# Shaping a nanobody against an acyl carrier protein

The target is an acyl carrier protein from Microbacteriaceae, one of a family that carries growing acyl chains between enzymes. Its site spans helices and adjoining loops, mixing hydrophobic and charged side chains.

Target sequence: MTDVLLALKRIISTYSDLPSERVGEASTLAELDVDSIFAVELILEIEQLFGVRLSLDEIVADETLGMLADRIINHS

Starting binder, a 116-residue nanobody: QVQLQESGGGLVQPGGSLRLSCAASGDVFRIKAGGWYRQSPGKQRELVATIFRDGFALHVYSVKGRFTISRENAKNAWYLQMNSLKPEDTGVYYCHARMGRDDESWGQGTQVTVSS

Predicted complex (target, then binder):
Amino acid sequence: MTDVLLALKRIISTYSDLPSERVGEASTLAELDVDSIFAVELILEIEQLFGVRLSLDEIVADETLGMLADRIINHS
Amino acid sequence: QVQLQESGGGLVQPGGSLRLSCAASGDVFRIKAGGWYRQSPGKQRELVATIFRDGFALHVYSVKGRFTISRENAKNAWYLQMNSLKPEDTGVYYCHARMGRDDESWGQGTQVTVSS
């Protein structure tokens, strides 16, 4: 659980201008400026890194990083 | 600007090992993450491993346990140790650096061929 959340925080921080300490478990994808292009790239990276299948329909702007991490863990 | 130079590719038998190196130059303080991607014939370029500025490393599921990314901050370099190589690992390996959302650099690519 902690390792998945830490990975998400670091991945998103490489794309955003926000420092990694401002990217937290309660941050939503909308707050982190995850647009449709970034969402596609994020999904592909998550699937490769964690061996899970996600669809774009399952990624929603209101979802927090904590909620996304929980879904990744429950998929594996 | 950030420039990347790869080395270490080659031909190896299944079960063998290779170590890839990526040396970064230029505005290296801007690098947030270094990584390795690969591209097999007829396929899209895919992530292999990423290492972040703080040393946290991620590996894709298919190489976990066999490949290890590492970094040497003093040399602005990162490495991919590839063990237990399989024919499906064959491809062109690219080092990659990300400095921001639209700011990334790629190396020229180095061929890795795993064949008996």

All structures and outcomes here are computed predictions, and no binding was measured. Numbering runs sequentially along each chain, not by an antibody scheme. Replacements are always in the binder, whose binding loops are CDR1, CDR2 and CDR3. Each design is compared with its parent, the best design so far.

## Charged positions in the three loops

Problem: Is the binder weaker or stronger with p.Asp54Asn?

Solution: Far weaker, by prediction. Asp54 in CDR2 forms a salt bridge with target Arg10, and with asparagine no reliable pose emerges. The two side chains are similar in size, so the charge probably matters.

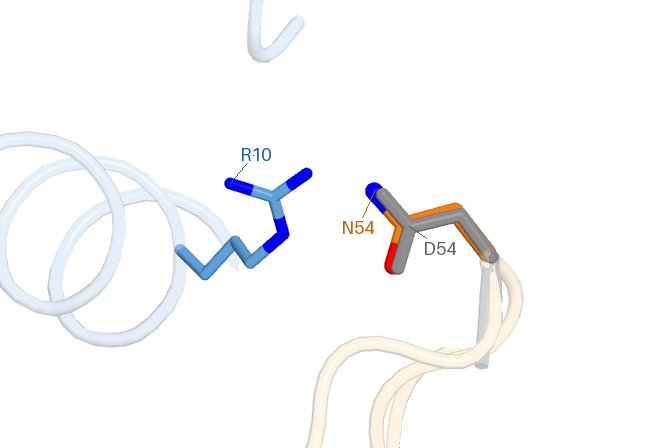
Replacement p.Asp54Asn on the parent's pose, with the old side chain gray, the new one orange and target Arg10 blue. Each close-up shows one of several predicted models, with close polar atoms joined by dashes; the text follows the consensus of the predictions, so the two can differ.

Problem: What happens to binding with p.Arg101Gln?

Solution: Predicted binding increases, and this design becomes the parent. Arg101 in CDR3 forms salt bridges with target Asp33 and Asp35. Glutamine gives these up but hydrogen-bonds to the backbone of both, keeps the contacts with target Tyr15, and adds packing against target Val34 and Phe38. Fit seems to outweigh charge here, even though binder Tyr61 loses its contacts.

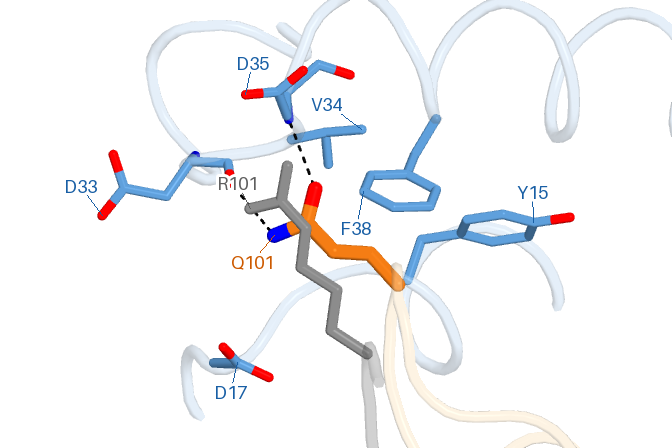
Replacement p.Arg101Gln among target Tyr15, Asp33, Val34, Asp35 and Phe38.

Problem: Is the p.Lys32Arg variant a poorer binder than the parent?

Solution: No, it is predicted to be better and is carried forward. Like lysine, this CDR1 arginine hydrogen-bonds to the backbone of target Ser13 and Ser16 and rests on target Thr14. It also reaches target Asp17, adding a salt bridge that plausibly explains the gain.

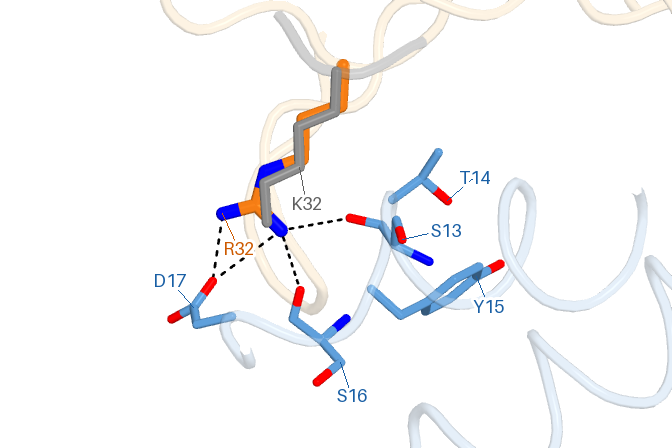
Replacement p.Lys32Arg beside target Ser13 through Asp17.

Problem: Would the p.Asp102Tyr variant bind less well than the parent?

Solution: Yes, less well in the model. The CDR3 tyrosine keeps aspartate's contact with target Phe38 and adds a hydrogen bond to target Asp35. Elsewhere, new hydrogen bonds appear while packing against target Gln48 and Leu49 is reduced. These mixed changes do not clearly explain the decline.

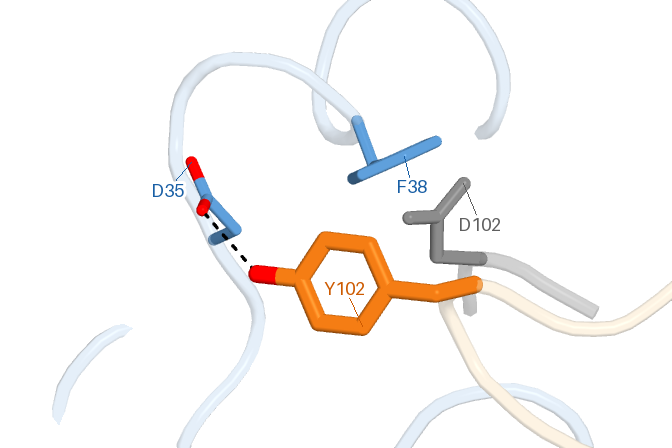
Replacement p.Asp102Tyr beside target Asp35 and Phe38.

## The CDR2 face and CDR3

Problem: Would p.Leu58Met/p.His59Tyr/p.Asp102Tyr make the binder better?

Solution: Probably not; the prediction is far worse. In the parent, Leu58 lies against target Ala7, Ile11 and Leu49, His59 grazes target Leu49, and Asp102 meets target Phe38. The variant cannot be placed with confidence, and no single replacement can be blamed.

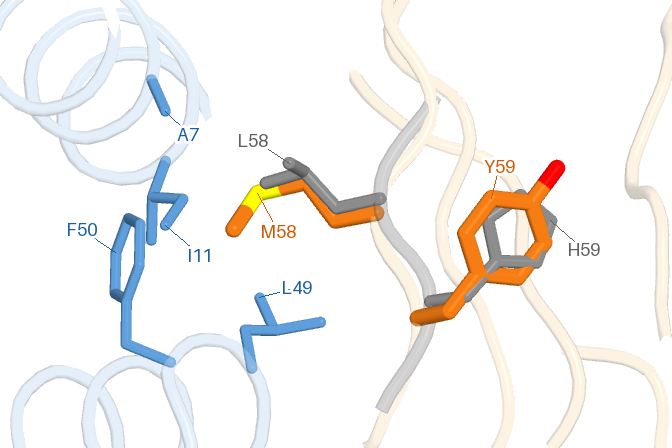
Replacements p.Leu58Met/p.His59Tyr on the parent's pose, near target Ala7, Ile11, Leu49 and Phe50.

Problem: Does p.Ala57Pro/p.Leu58Met/p.Asp102Tyr enhance binding?

Solution: Yes, it enhances predicted binding, and all three replacements join the parent. Met58 trades target Ile11 for Phe50 while keeping Ala7 and Leu49. Tyr102 stays on target Phe38 and adds packing and a hydrogen bond with target Asp35. Pro57, like alanine, has no lasting target contact, though it may stiffen CDR2. Since Tyr102 alone fares worse, the credit belongs to the combination.

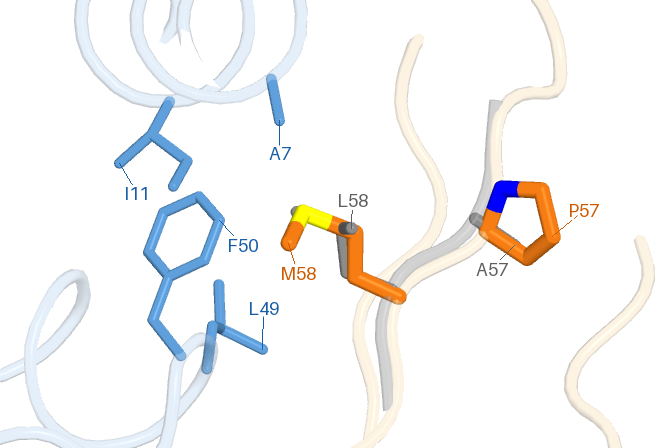
Replacements p.Ala57Pro/p.Leu58Met near target Ala7, Ile11, Leu49 and Phe50.

Problem: Is the binder weaker or stronger with p.Gln101Arg?

Solution: Weaker, as modelled. Arginine regains a salt bridge with target Asp33 but loses glutamine's packing on target Val34 and its bond to the backbone of target Asp35. Again, matching the acidic loop's charge appears less useful than fitting its backbone.

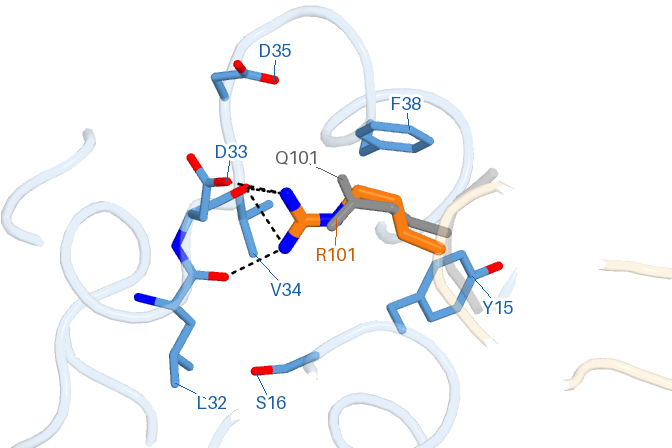
Replacement p.Gln101Arg among target Tyr15, Asp33, Val34, Asp35 and Phe38.

Problem: What happens to binding with p.Phe52Leu?

Solution: Predicted binding decreases sharply, leaving no trustworthy pose. Phe52 in CDR2 covers target Arg10, Ile11 and Thr14. Leucine is also hydrophobic but probably cannot span this helical patch as the flat ring does.

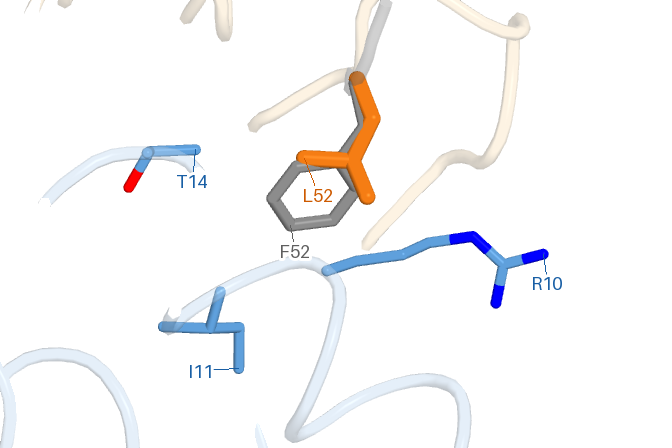
Replacement p.Phe52Leu on the parent's pose, with target Arg10, Ile11 and Thr14.

Problem: Is the p.Phe52Pro variant a poorer binder than the parent?

Solution: Yes, far poorer by prediction, with no dependable placement. Proline removes the same aromatic cover from the target helix and may also distort the binder's backbone.

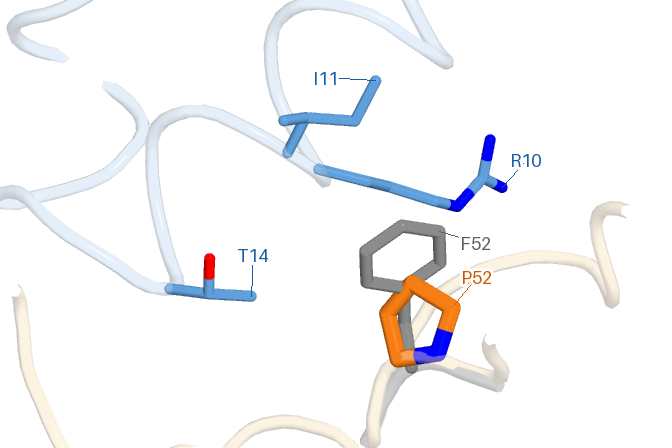
Replacement p.Phe52Pro on the parent's pose, with target Arg10, Ile11 and Thr14.

## CDR1 and its neighbouring loops

Problem: Would the p.Arg32Ser variant bind less well than the parent?

Solution: Yes, far less well in the model, which finds no convincing complex. Serine is probably too short for arginine's bonds to the target backbone, and it has no charge to pair with target Asp17.

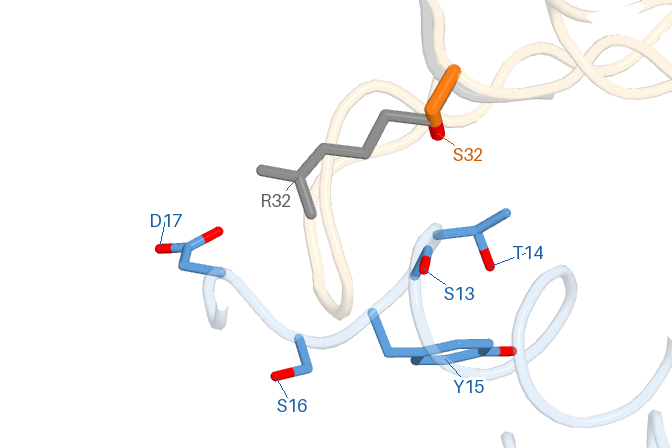
Replacement p.Arg32Ser on the parent's pose, beside target Ser13 through Asp17.

Problem: Would p.Phe29Ser make the binder better?

Solution: Probably not; predicted binding looks about the same, and the parent stays. Neither side chain holds a steady contact with the target, which may explain why this CDR1 position tolerates the change.

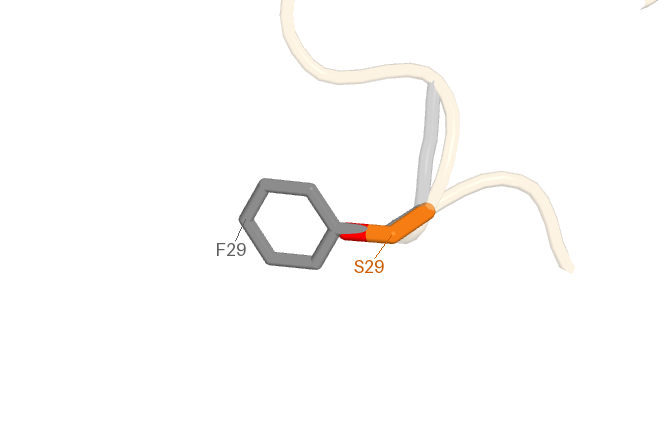
Replacement p.Phe29Ser, with no target residue near enough to draw.

Problem: Does p.Thr50Phe/p.Asp54Asn/p.Tyr102Gln enhance binding?

Solution: No, it greatly reduces predicted binding and leaves the pose uncertain. In the parent, Thr50 touches target Leu49, Asp54 pairs with target Arg10, and Tyr102 meets target Asp35 and Phe38. Asn54 alone is very damaging in the starting design and could suffice, but the other two are not tested separately.

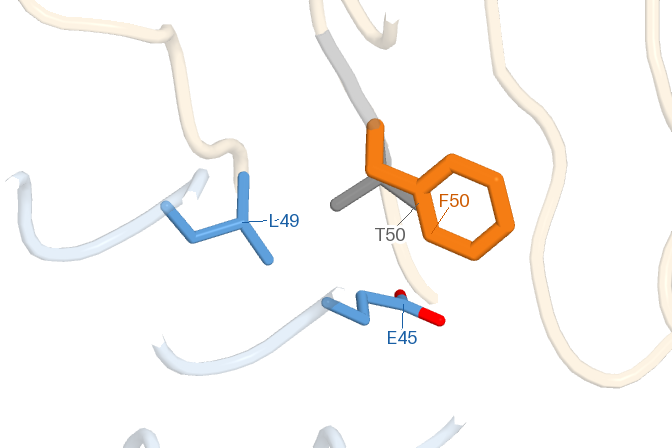
Replacement p.Thr50Phe on the parent's pose, near target Glu45 and Leu49.

## CDR3 at the acidic loop

Problem: Is the binder weaker or stronger with p.Gln101Leu?

Solution: Much weaker, as computed. Leucine keeps the contacts with target Tyr15 and Phe38 but loses Val34, and its side chain cannot hydrogen-bond to the backbone of target Asp33 and Asp35. The pose shifts and binder Tyr102 loses its packing, suggesting that glutamine anchors the loop.

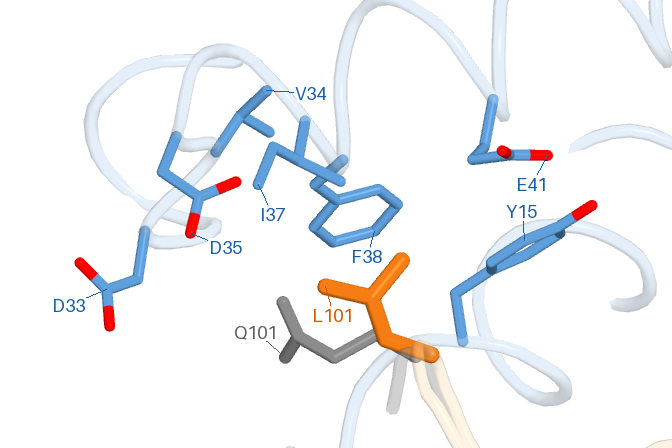
Replacement p.Gln101Leu among target Tyr15, Asp33, Val34, Asp35 and Phe38.

Problem: What happens to binding with p.Gln101Val?

Solution: Predicted binding falls steeply. Valine still touches target Tyr15 and Phe38 but loses all of glutamine's hydrogen bonds, even the one between its backbone and that of target Tyr15. Hydrophobic contact alone seems insufficient.

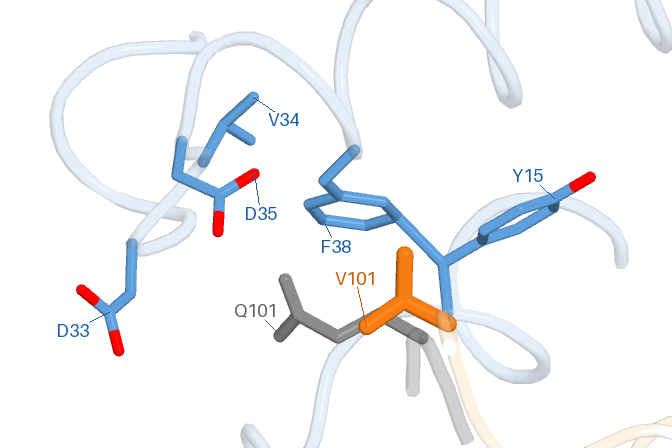
Replacement p.Gln101Val among target Tyr15, Asp33, Val34, Asp35 and Phe38.

## Along the target's first helix

Problem: Is the p.Phe56Asn variant a poorer binder than the parent?

Solution: Yes, it is predicted to be much poorer, without a reliable pose. Phe56 in CDR2 lies against target Arg10, perhaps steadying it for the salt bridge with binder Asp54. Small, polar asparagine offers no comparable surface.

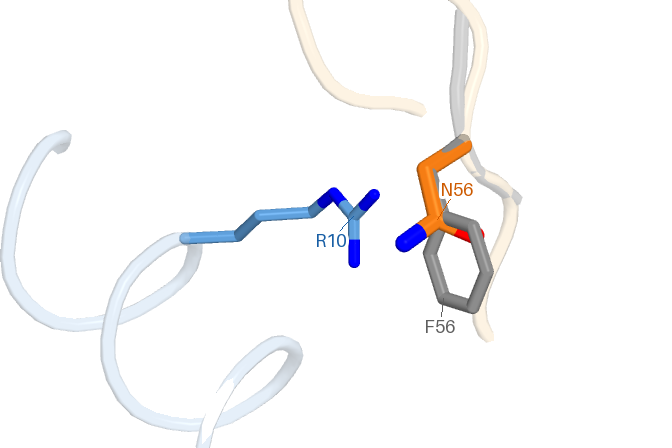
Replacement p.Phe56Asn on the parent's pose, beside target Arg10.

Problem: Would the p.Arg32His variant bind less well than the parent?

Solution: Yes, far less well by prediction. Histidine keeps the contacts with target Ser13 and Thr14 but loses the bond to target Ser16 and the salt bridge with target Asp17. It is shorter and mostly neutral, so reach and charge may both count.

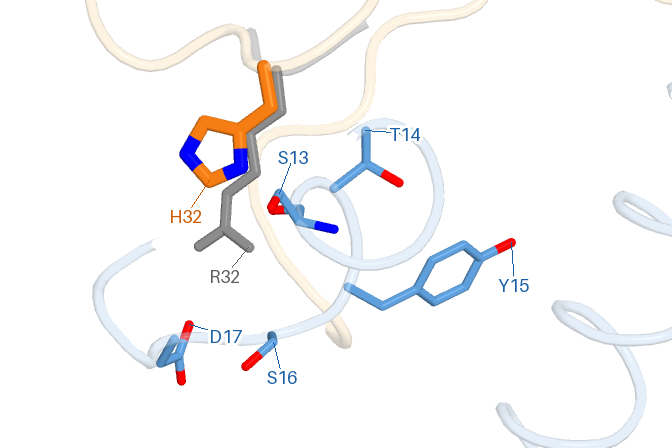
Replacement p.Arg32His beside target Ser13 through Asp17.

Problem: Would p.Phe52Leu/p.Phe56Trp/p.Gly100Val make the binder better?

Solution: Probably not; it looks far worse in the model, with no credible placement. Both parent phenylalanines contact target Arg10, while Gly100 in CDR3 only brushes target Thr14 and Tyr15. Leu52 is very harmful alone, so little can be inferred about Trp56 or Val100.

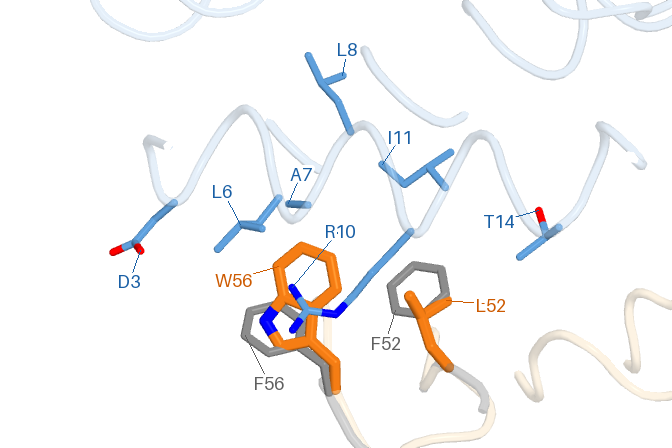
Replacements p.Phe52Leu/p.Phe56Trp on the parent's pose, near target Ala7, Arg10, Ile11 and Thr14.

Problem: Does p.Ala33Gly enhance binding?

Solution: No, predicted binding drops greatly and the pose becomes doubtful. Ala33 in CDR1 sits against target Thr14. Glycine removes its methyl group and may also loosen the loop carrying binder Arg32.

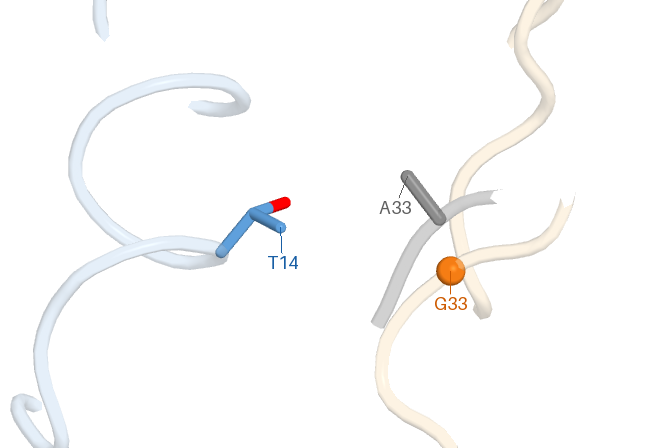
Replacement p.Ala33Gly on the parent's pose, beside target Thr14.

Problem: Is the binder weaker or stronger with p.Phe56Thr?

Solution: Far weaker, by prediction, and no dependable complex emerges. Like asparagine, threonine is probably too small and polar to replace the ring against target Arg10.

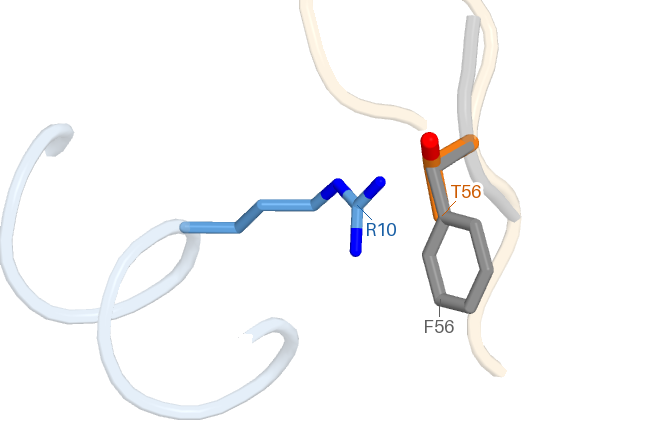
Replacement p.Phe56Thr on the parent's pose, beside target Arg10.

## The whole interface

The best design carries p.Lys32Arg/p.Ala57Pro/p.Leu58Met/p.Arg101Gln/p.Asp102Tyr. It is predicted to bind far better than the starting nanobody, with a confidently modelled interface.

Final sequence: QVQLQESGGGLVQPGGSLRLSCAASGDVFRIRAGGWYRQSPGKQRELVATIFRDGFPMHVYSVKGRFTISRENAKNAWYLQMNSLKPEDTGVYYCHARMGQYDESWGQGTQVTVSS

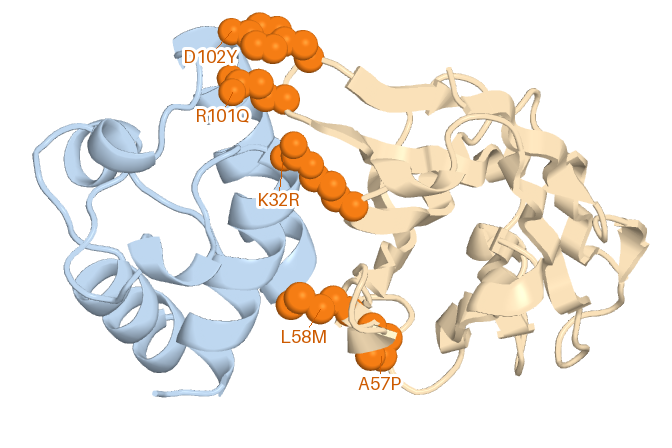
The final complex, with the target pale blue, the binder pale orange and side chains that differ from the start as orange spheres.

Along the target's first helix, the predictions favor a binder with phenylalanine at 52 and 56, a negative Asp54 paired with target Arg10, and Ala33 against target Thr14. At the target's loops, they favor long side chains that hydrogen-bond to backbone: binder Arg32, which also reaches target Asp17, and neutral Gln101. Binder Pro57, Met58 and Tyr102 are supported only as a set, while position 29 tolerates serine.

The predictions argue against removing the rings at 52 or 56, neutralizing 54, shortening 32 or putting glycine at 33. At 101 they favor glutamine's amide over hydrophobic leucine or valine, and even over arginine, despite the acidic target residues nearby.